Designing a minibinder for a HIRAN domain-containing protein

The target is a HIRAN domain-containing protein from Microbacteriaceae.

Target sequence: MWPFKRRRAASSVPVGAVDLRGLESTRVRVKGTAHYVAQELRESMGGPVYVLRREPGNPHDGWALAVWWGEQRVGYVSAAKAAALSPLLDRVGDTFVVSGMGAYTNSTRLWVDLPKVPALRAFVGSRSVGGSSTF

Starting binder sequence: DEEEEEEDEEELLERLLEEMAELLEDTDSPDKPELEAVFRSYRGAMRRVFRSASPETRLEILQAFGRFMADDPSPEELRRFFERIIRAVQQ

Predicted starting complex, target first:
Amino acid sequence: MWPFKRRRAASSVPVGAVDLRGLESTRVRVKGTAHYVAQELRESMGGPVYVLRREPGNPHDGWALAVWWGEQRVGYVSAAKAAALSPLLDRVGDTFVVSGMGAYTNSTRLWVDLPKVPALRAFVGSRSVGGSSTF
Amino acid sequence: DEEEEEEDEEELLERLLEEMAELLEDTDSPDKPELEAVFRSYRGAMRRVFRSASPETRLEILQAFGRFMADDPSPEELRRFFERIIRAVQQ
Repeated sequence: MWPFKRRRAASSVPVGAVDLRGLESTRVRVKGTAHYVAQELRESMGGPVYVLRREPGNPHDGWALAVWWGEQRVGYVSAAKAAALSPLLDRVGDTFVVSGMGAYTNSTRLWVDLPKVPALRAFVGSRSVGGSSTF
Repeated sequence: DEEEEEEDEEELLERLLEEMAELLEDTDSPDKPELEAVFRSYRGAMRRVFRSASPETRLEILQAFGRFMADDPSPEELRRFFERIIRAVQQ
């Protein structure tokens, strides 16, 4: 037996993350991937599951919403979309699970499924109405 | 030699407009075609606004637009939003 077990594998749901995959969504392109993903890795990057992480301390944009695949930041949600979603997301957590699509033949683009604003608003409302701290 | 600061300015302006267009694509409103038509009618004016604006103002406009669209505006509300931005930047 190994003296160290593997750390948590890049599974479908990281511990503590709020899972948004059940919400009605639209598939959008991850921005800035050329900056965060080494060129030689782009065709193998991404998969069906991503983590969004809020960056309220981001010095350039307090609404920033980073996109992670496994242990690697792969880009950001656009500034306009992040401004629409992040105030709602902040009411329920700072780390979120979404579905998406990775690179494929002849494309290095990465895609994430972001909840539509009405669906996210309803989701947030259902969790917040029962109490500010739980449920 | 300008990787961190240079993409052509016109390419940058197009990306800013694409961010706005993408958010409109996401709307579920039955008014979506009219909202898209309003955006198309202001696209040129918004490009000029972004061209004259500082990087900080460009971001503020995108943030304001994202927050605004999250409240499901009508086509007339969207028209007034663009008119307010155009007027404010000209001052």

All structures here, and all verdicts on whether a change helps binding, are computed rather than measured.

Is E22Y+L62F, made in the starting binder, expected to enhance or reduce affinity? It is expected to reduce it greatly. Binder Glu22 only grazes target Lys81, and binder Leu62 only grazes target Ala79 and Ala80. With aromatic rings at both positions, no reliable complex is predicted. There may be too little room for such bulk, though either replacement could be responsible. The starting binder remains the template, the best design so far, on which the next step builds.

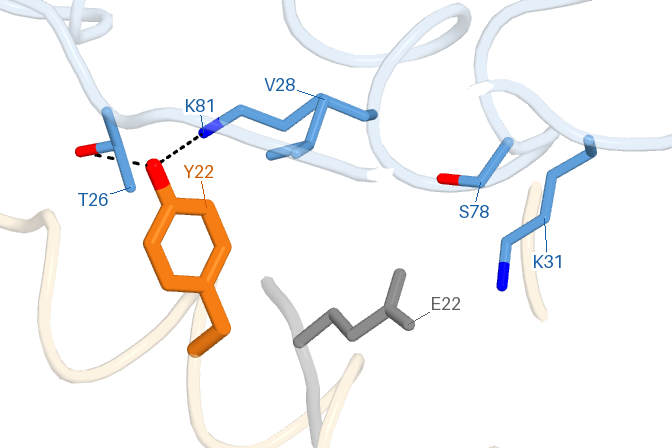
Close-up of E22Y near target Lys31, Ser78 and Lys81, with the old side chain gray, the new one orange and target residues blue. Throughout, dashed lines are the polar contacts of just the one model drawn; only those that persist from model to model count as bonds in the text.

Can L23A+R67A be regarded as beneficial for engaging the target? No, it is predicted to be highly detrimental. In the template, binder Leu23 rests against target Ala80 and Lys81, and binder Arg67 against target Ala83 and Pro87. Shortening both to alanine probably strips packing surface from two helices at once, and the binder no longer finds a convincing position.

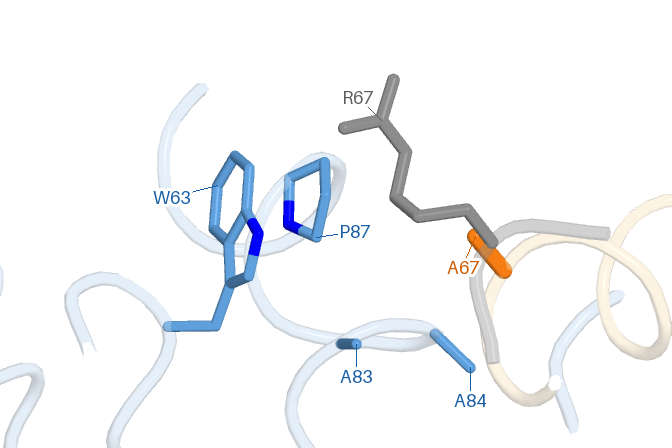
Close-up of R67A with target Trp63, Ala83, Ala84 and Pro87.

Is predicted binding preserved, improved or reduced following E22S+Q63N? It is preserved. Binder Ser22 makes a hydrogen bond to target Lys81, which the glutamate hardly reached. Binder Asn63, like the glutamine before it, hydrogen-bonds to target Asp61 and lies against target Trp63 and Ala83, so a shorter amide seems able to do the same job. With no clear gain, the template stays.

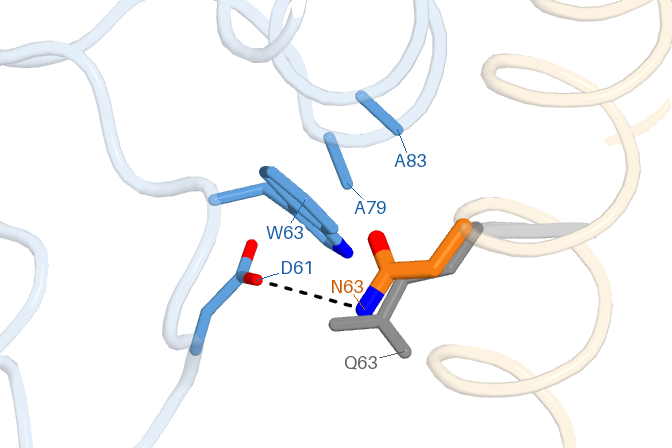
Close-up of Q63N with target Asp61, Trp63, Ala79 and Ala83.

Consider L23M+G66D. Does it raise, lower or preserve predicted binding? It lowers it sharply, leaving no dependable complex. Methionine takes the place of the branched binder Leu23 against target Ala80 and Lys81. Binder Gly66 skims target Ala80, Ala83 and Ala84, where an aspartate would plausibly push both bulk and charge against a nonpolar helix face. The two effects cannot be separated.

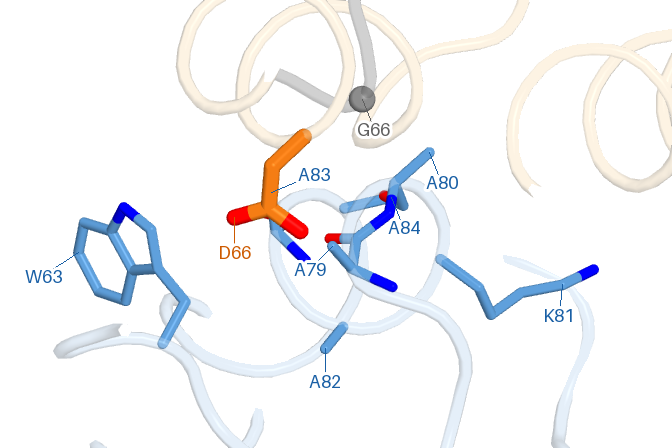
Close-up of G66D with target Ala80, Ala83, Ala84 and their neighbors.

Is E3D expected to enhance or reduce affinity? It is expected to do neither. Position 3 lies in the binder's acidic N-terminal tail, and neither glutamate nor aspartate holds a lasting contact with the target there. The replacement is not kept.

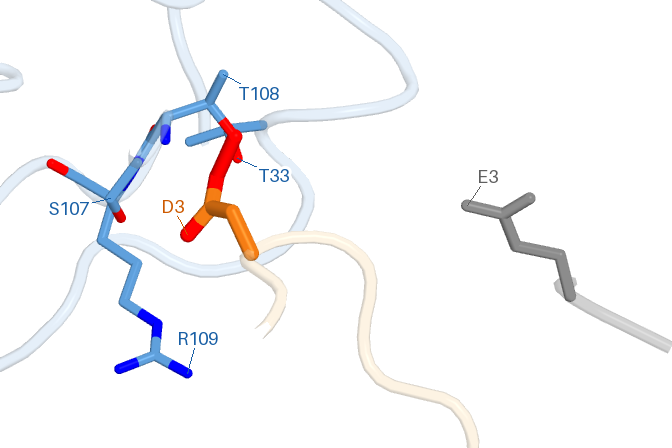
Close-up of E3D with target Thr33, Ser107, Thr108 and Arg109.

Can L62S be regarded as beneficial for engaging the target? Yes, the predicted benefit is large. Where binder Leu62 only brushed target Ala79 and Ala80, the serine sits against Ala80. A smaller side chain probably lets the binder's third helix settle more snugly. Elsewhere, binder Glu19 trades a hydrogen bond to the backbone of target Ala80 for a salt bridge with target Lys31, and binder Asp28 is no longer close to the like charge of target Glu24. This variant becomes the template.

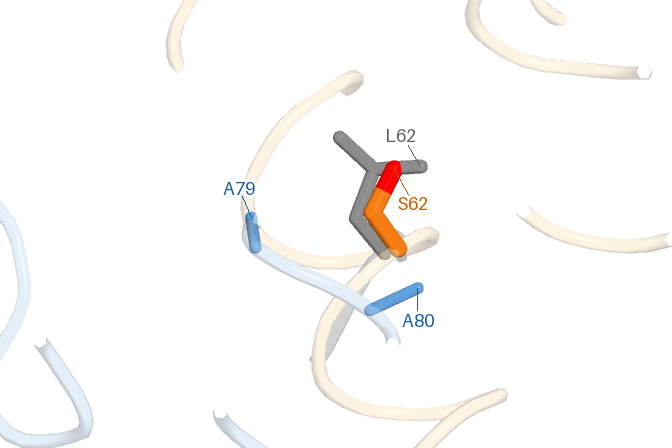
Close-up of L62S with target Ala79 and Ala80.

Is predicted binding preserved, improved or reduced following E4A+L23F? It is greatly reduced, with no trustworthy placement of the binder. Binder Glu4 has only a glancing contact with target Arg29 and Gly32, whereas binder Leu23 is seated on target Ala80 and Lys81. An ill-fitting phenylalanine is therefore the likelier cause, although it is not tested alone.

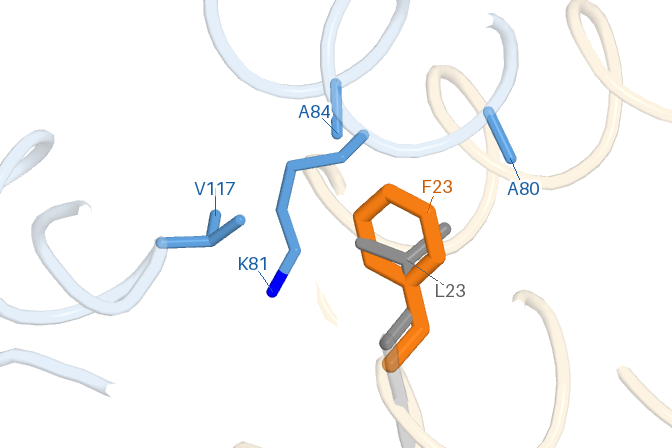
Close-up of L23F with target Ala80, Lys81, Ala84 and Val117.

Consider E2D+E19D. Does it raise, lower or preserve predicted binding? It raises it. Binder Asp2 just reaches target Arg109, where the glutamate had no stable partner. Binder Asp19, in the first helix, keeps the glutamate's salt bridge with target Lys31 and its packing on target Ser78. Binder Leu59 gains contact with target Asp61, while binder Arg15 moves near the like-charged target Arg29. These mixed changes do not clearly explain the gain. Both replacements enter the template.

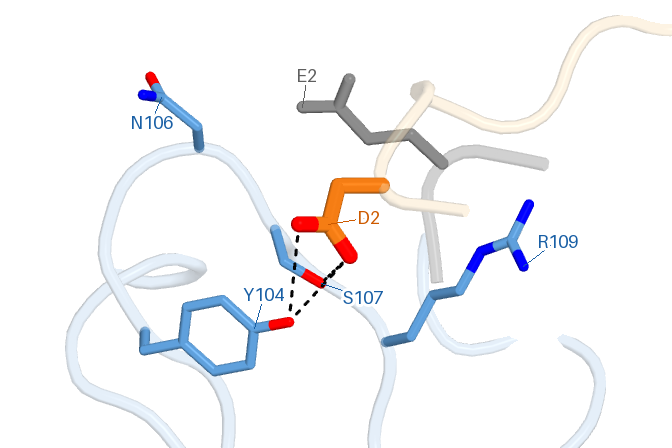
Close-up of E2D with target Tyr104, Asn106, Ser107 and Arg109.

Is L59Y+Q63R expected to enhance or reduce affinity? It is expected to reduce it. Binder Tyr59 keeps the leucine's packing on target Asp61, adds a hydrogen bond to it and reaches target Ala79. Binder Arg63 replaces the glutamine's hydrogen bond to that aspartate with a salt bridge, and rests on target Trp63 and Ala83. The contacts look richer and do not account for the decline, a reminder that added interactions need not make a better design.

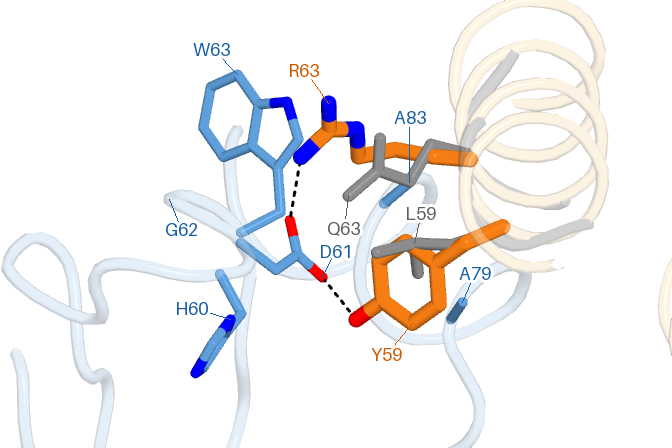
Close-up of L59Y+Q63R with target Asp61, Trp63, Ala79 and Ala83.

Can D19R+D26P be regarded as beneficial for engaging the target? No, it is predicted to be severely detrimental, and no credible complex emerges. Binder Asp19 pairs with target Lys31, so arginine would turn attraction into repulsion. Binder Asp26 hydrogen-bonds to target Thr26, pairs with target Lys81 and leans on target Lys116. Proline has no charge or polar side chain to offer there and may distort the helix. Either replacement could be enough.

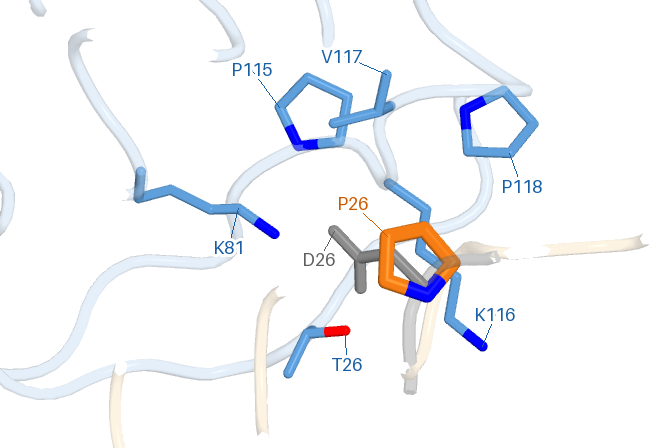
Close-up of D26P with target Thr26, Lys81, Lys116 and Val117.

Is predicted binding preserved, improved or reduced following E5R+Q63D? It is reduced by a wide margin, and the binder's position becomes uncertain. Binder Glu5 forms a salt bridge with target Arg29, and binder Gln63 a hydrogen bond with target Asp61. Each replacement would face a charge of its own sign. Since the similarly sized asparagine is tolerated at position 63, any harm from aspartate probably comes from its charge.

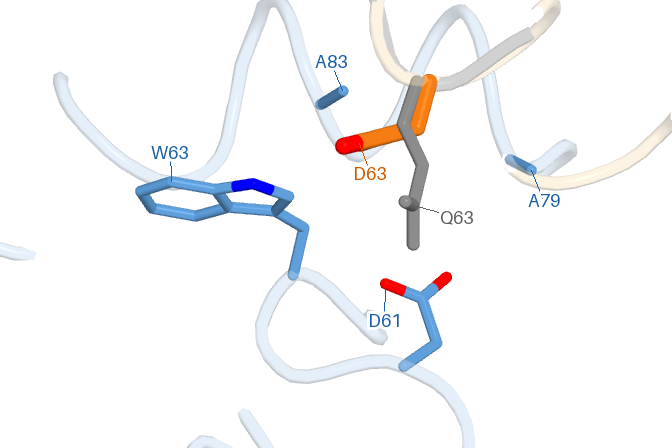
Close-up of Q63D with target Asp61, Trp63, Ala79 and Ala83.

Consider D19E+S62L. Does it raise, lower or preserve predicted binding? It lowers it greatly. This step restores two starting residues. Binder Glu19 still lies on target Ser78 but lacks the aspartate's salt bridge to target Lys31, and binder Leu62 gives up the serine's packing on target Ala80 for a marginal touch on Ala79 and Ala80. The result agrees with the earlier gain from L62S alone, though position 19 may also contribute.

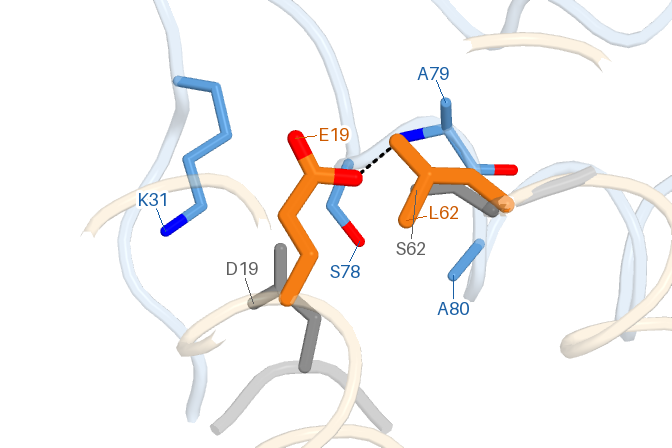
Close-up of D19E+S62L with target Lys31, Ser78, Ala79 and Ala80.

Is E3D+D26L expected to enhance or reduce affinity? It is expected to enhance it. Binder position 3 merely swaps a faint contact with target Arg109 for one with target Ala34. Binder Leu26 gives up the aspartate's hydrogen bond to target Thr26 and salt bridge to target Lys81. Instead it nestles among target Thr26, Lys81, Leu85 and Leu114, and its backbone hydrogen-bonds to that of target Val117. Lys81 now pairs with binder Glu22 and Asp19, the latter leaving target Lys31 and hydrogen-bonding to target Ser78. Because E3D alone made no difference earlier, filling this largely nonpolar pocket is the likelier source of the gain. Both replacements join the template.

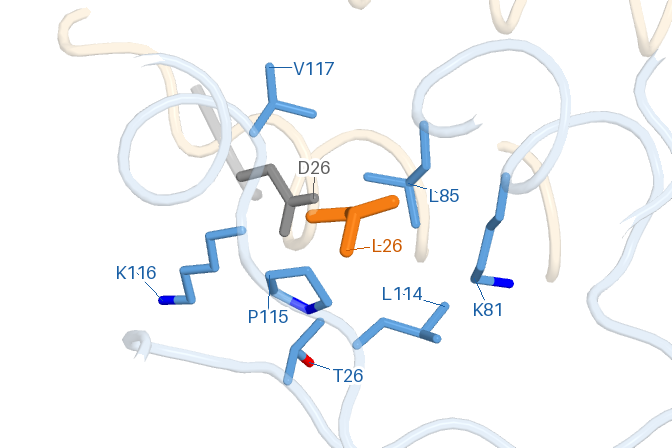
Close-up of D26L with target Thr26, Lys81, Leu85, Leu114 and Val117.

Can E5S be regarded as beneficial for engaging the target? No, it is predicted to be inconsequential. Binder Glu5 now has a salt bridge with target Arg42, while serine makes no lasting contact. A charge pair on a presumably mobile tail seems to be worth little. The template is unchanged.

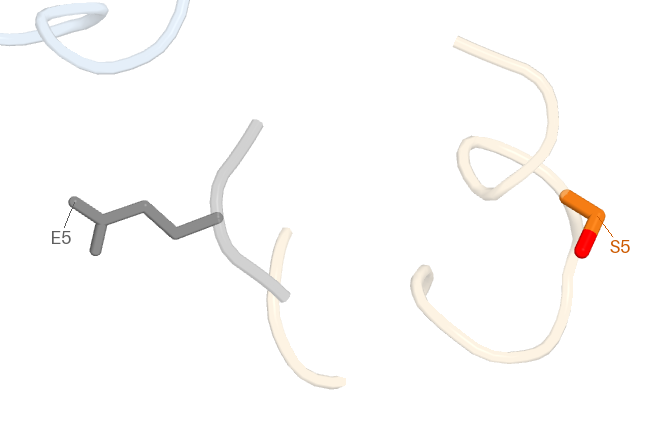
Close-up of E5S, with no target residue near enough to be drawn.

Is predicted binding preserved, improved or reduced following L26E? It is drastically reduced. Binder Glu26 keeps none of the leucine's contacts in the pocket by target Leu85 and Leu114. The binder shifts, and the links from its Asp19 and Glu22 to target Lys81 disappear, as does the hydrogen bond from Asp19 to target Ser78. Aspartate managed here through polar contacts, but the longer acid apparently can neither copy those nor replace leucine's nonpolar packing.

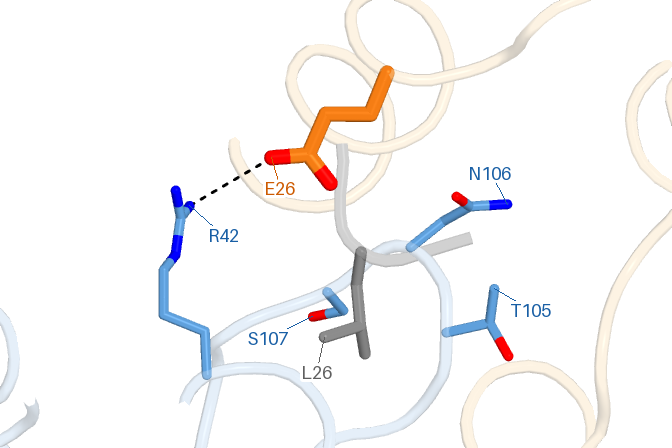
Close-up of L26E with target Arg42, Thr105, Asn106 and Ser107.

Consider D1L. Does it raise, lower or preserve predicted binding? It preserves it. The binder's first residue has no persistent contact as either aspartate or leucine, so the added nonpolar surface seems to find no partner. The template stays as it is.

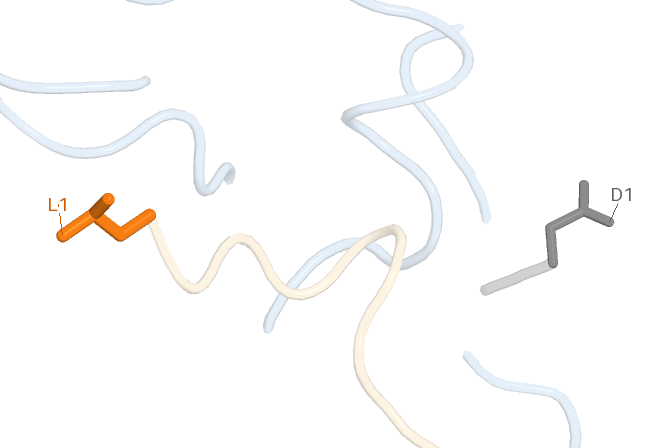
Close-up of D1L, with no target residue near enough to be drawn.

Is D19T expected to enhance or reduce affinity? It is expected to reduce it greatly, with no reliable complex remaining. Binder Asp19 hydrogen-bonds to target Ser78 and forms a salt bridge with target Lys81. Threonine is uncharged and less suited to a helix. As it is the only replacement, this step points to position 19 as an anchor that probably needs an acid.

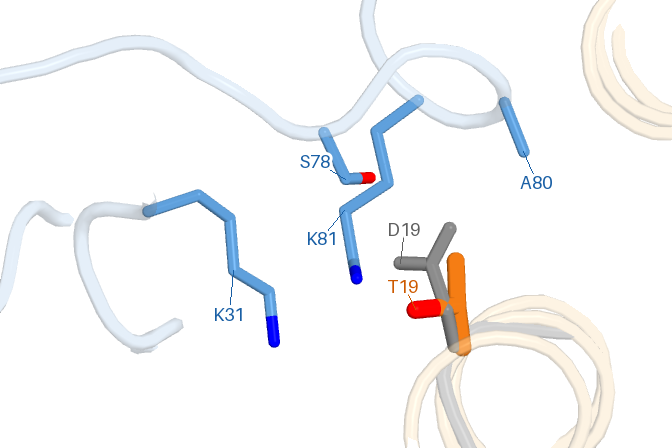
Close-up of D19T with target Lys31, Ser78, Ala80 and Lys81.

The best design overall carries E2D+E3D+E19D+D26L+L62S. Its interface is modelled with confidence, and it is predicted to bind far better than the starting binder.

Final binder sequence: DDDEEEEDEEELLERLLEDMAELLELTDSPDKPELEAVFRSYRGAMRRVFRSASPETRLEISQAFGRFMADDPSPEELRRFFERIIRAVQQ

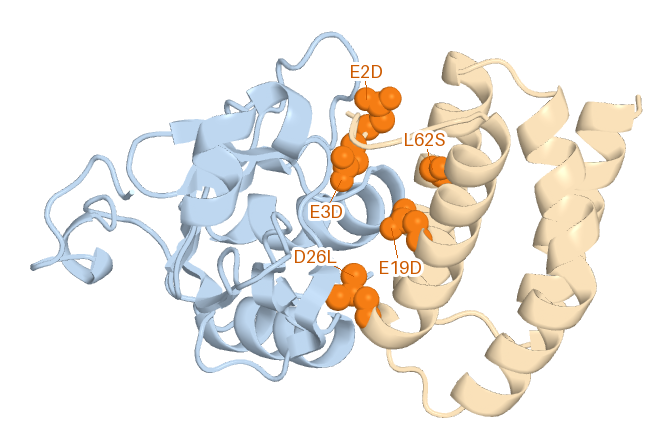
The whole final complex, with the target pale blue, the binder pale orange and side chains that differ from the start as orange spheres.

The predictions favor a binder whose first and third helices fit closely around the target helix bearing Ala80, Lys81 and Ala84. In the first helix, they favor leucine at position 26, in the pocket by target Leu85 and Leu114, and an acid at 19, probably best as aspartate, beside target Ser78 and Lys81. Binder Leu23 also looks worth keeping, although it is only ever replaced alongside another residue.

In the third helix, they favor a small side chain such as serine at 62, against target Ala80, and a neutral amide at 63, facing target Asp61 and Trp63. Binder Gly66 and Arg67 are best left alone, again on evidence from paired replacements. Binder Ala70 adds packing on target Ala84 and a backbone hydrogen bond to target Arg121, but is untested. Single replacements at tail positions 1, 3 and 5 matter little.

The predictions argue against bulk at binder position 62, glutamate at 26 and loss of the acid at 19. Less certainly, they also disfavor proline at 26, aspartate at 66 and a charge of either sign at 63.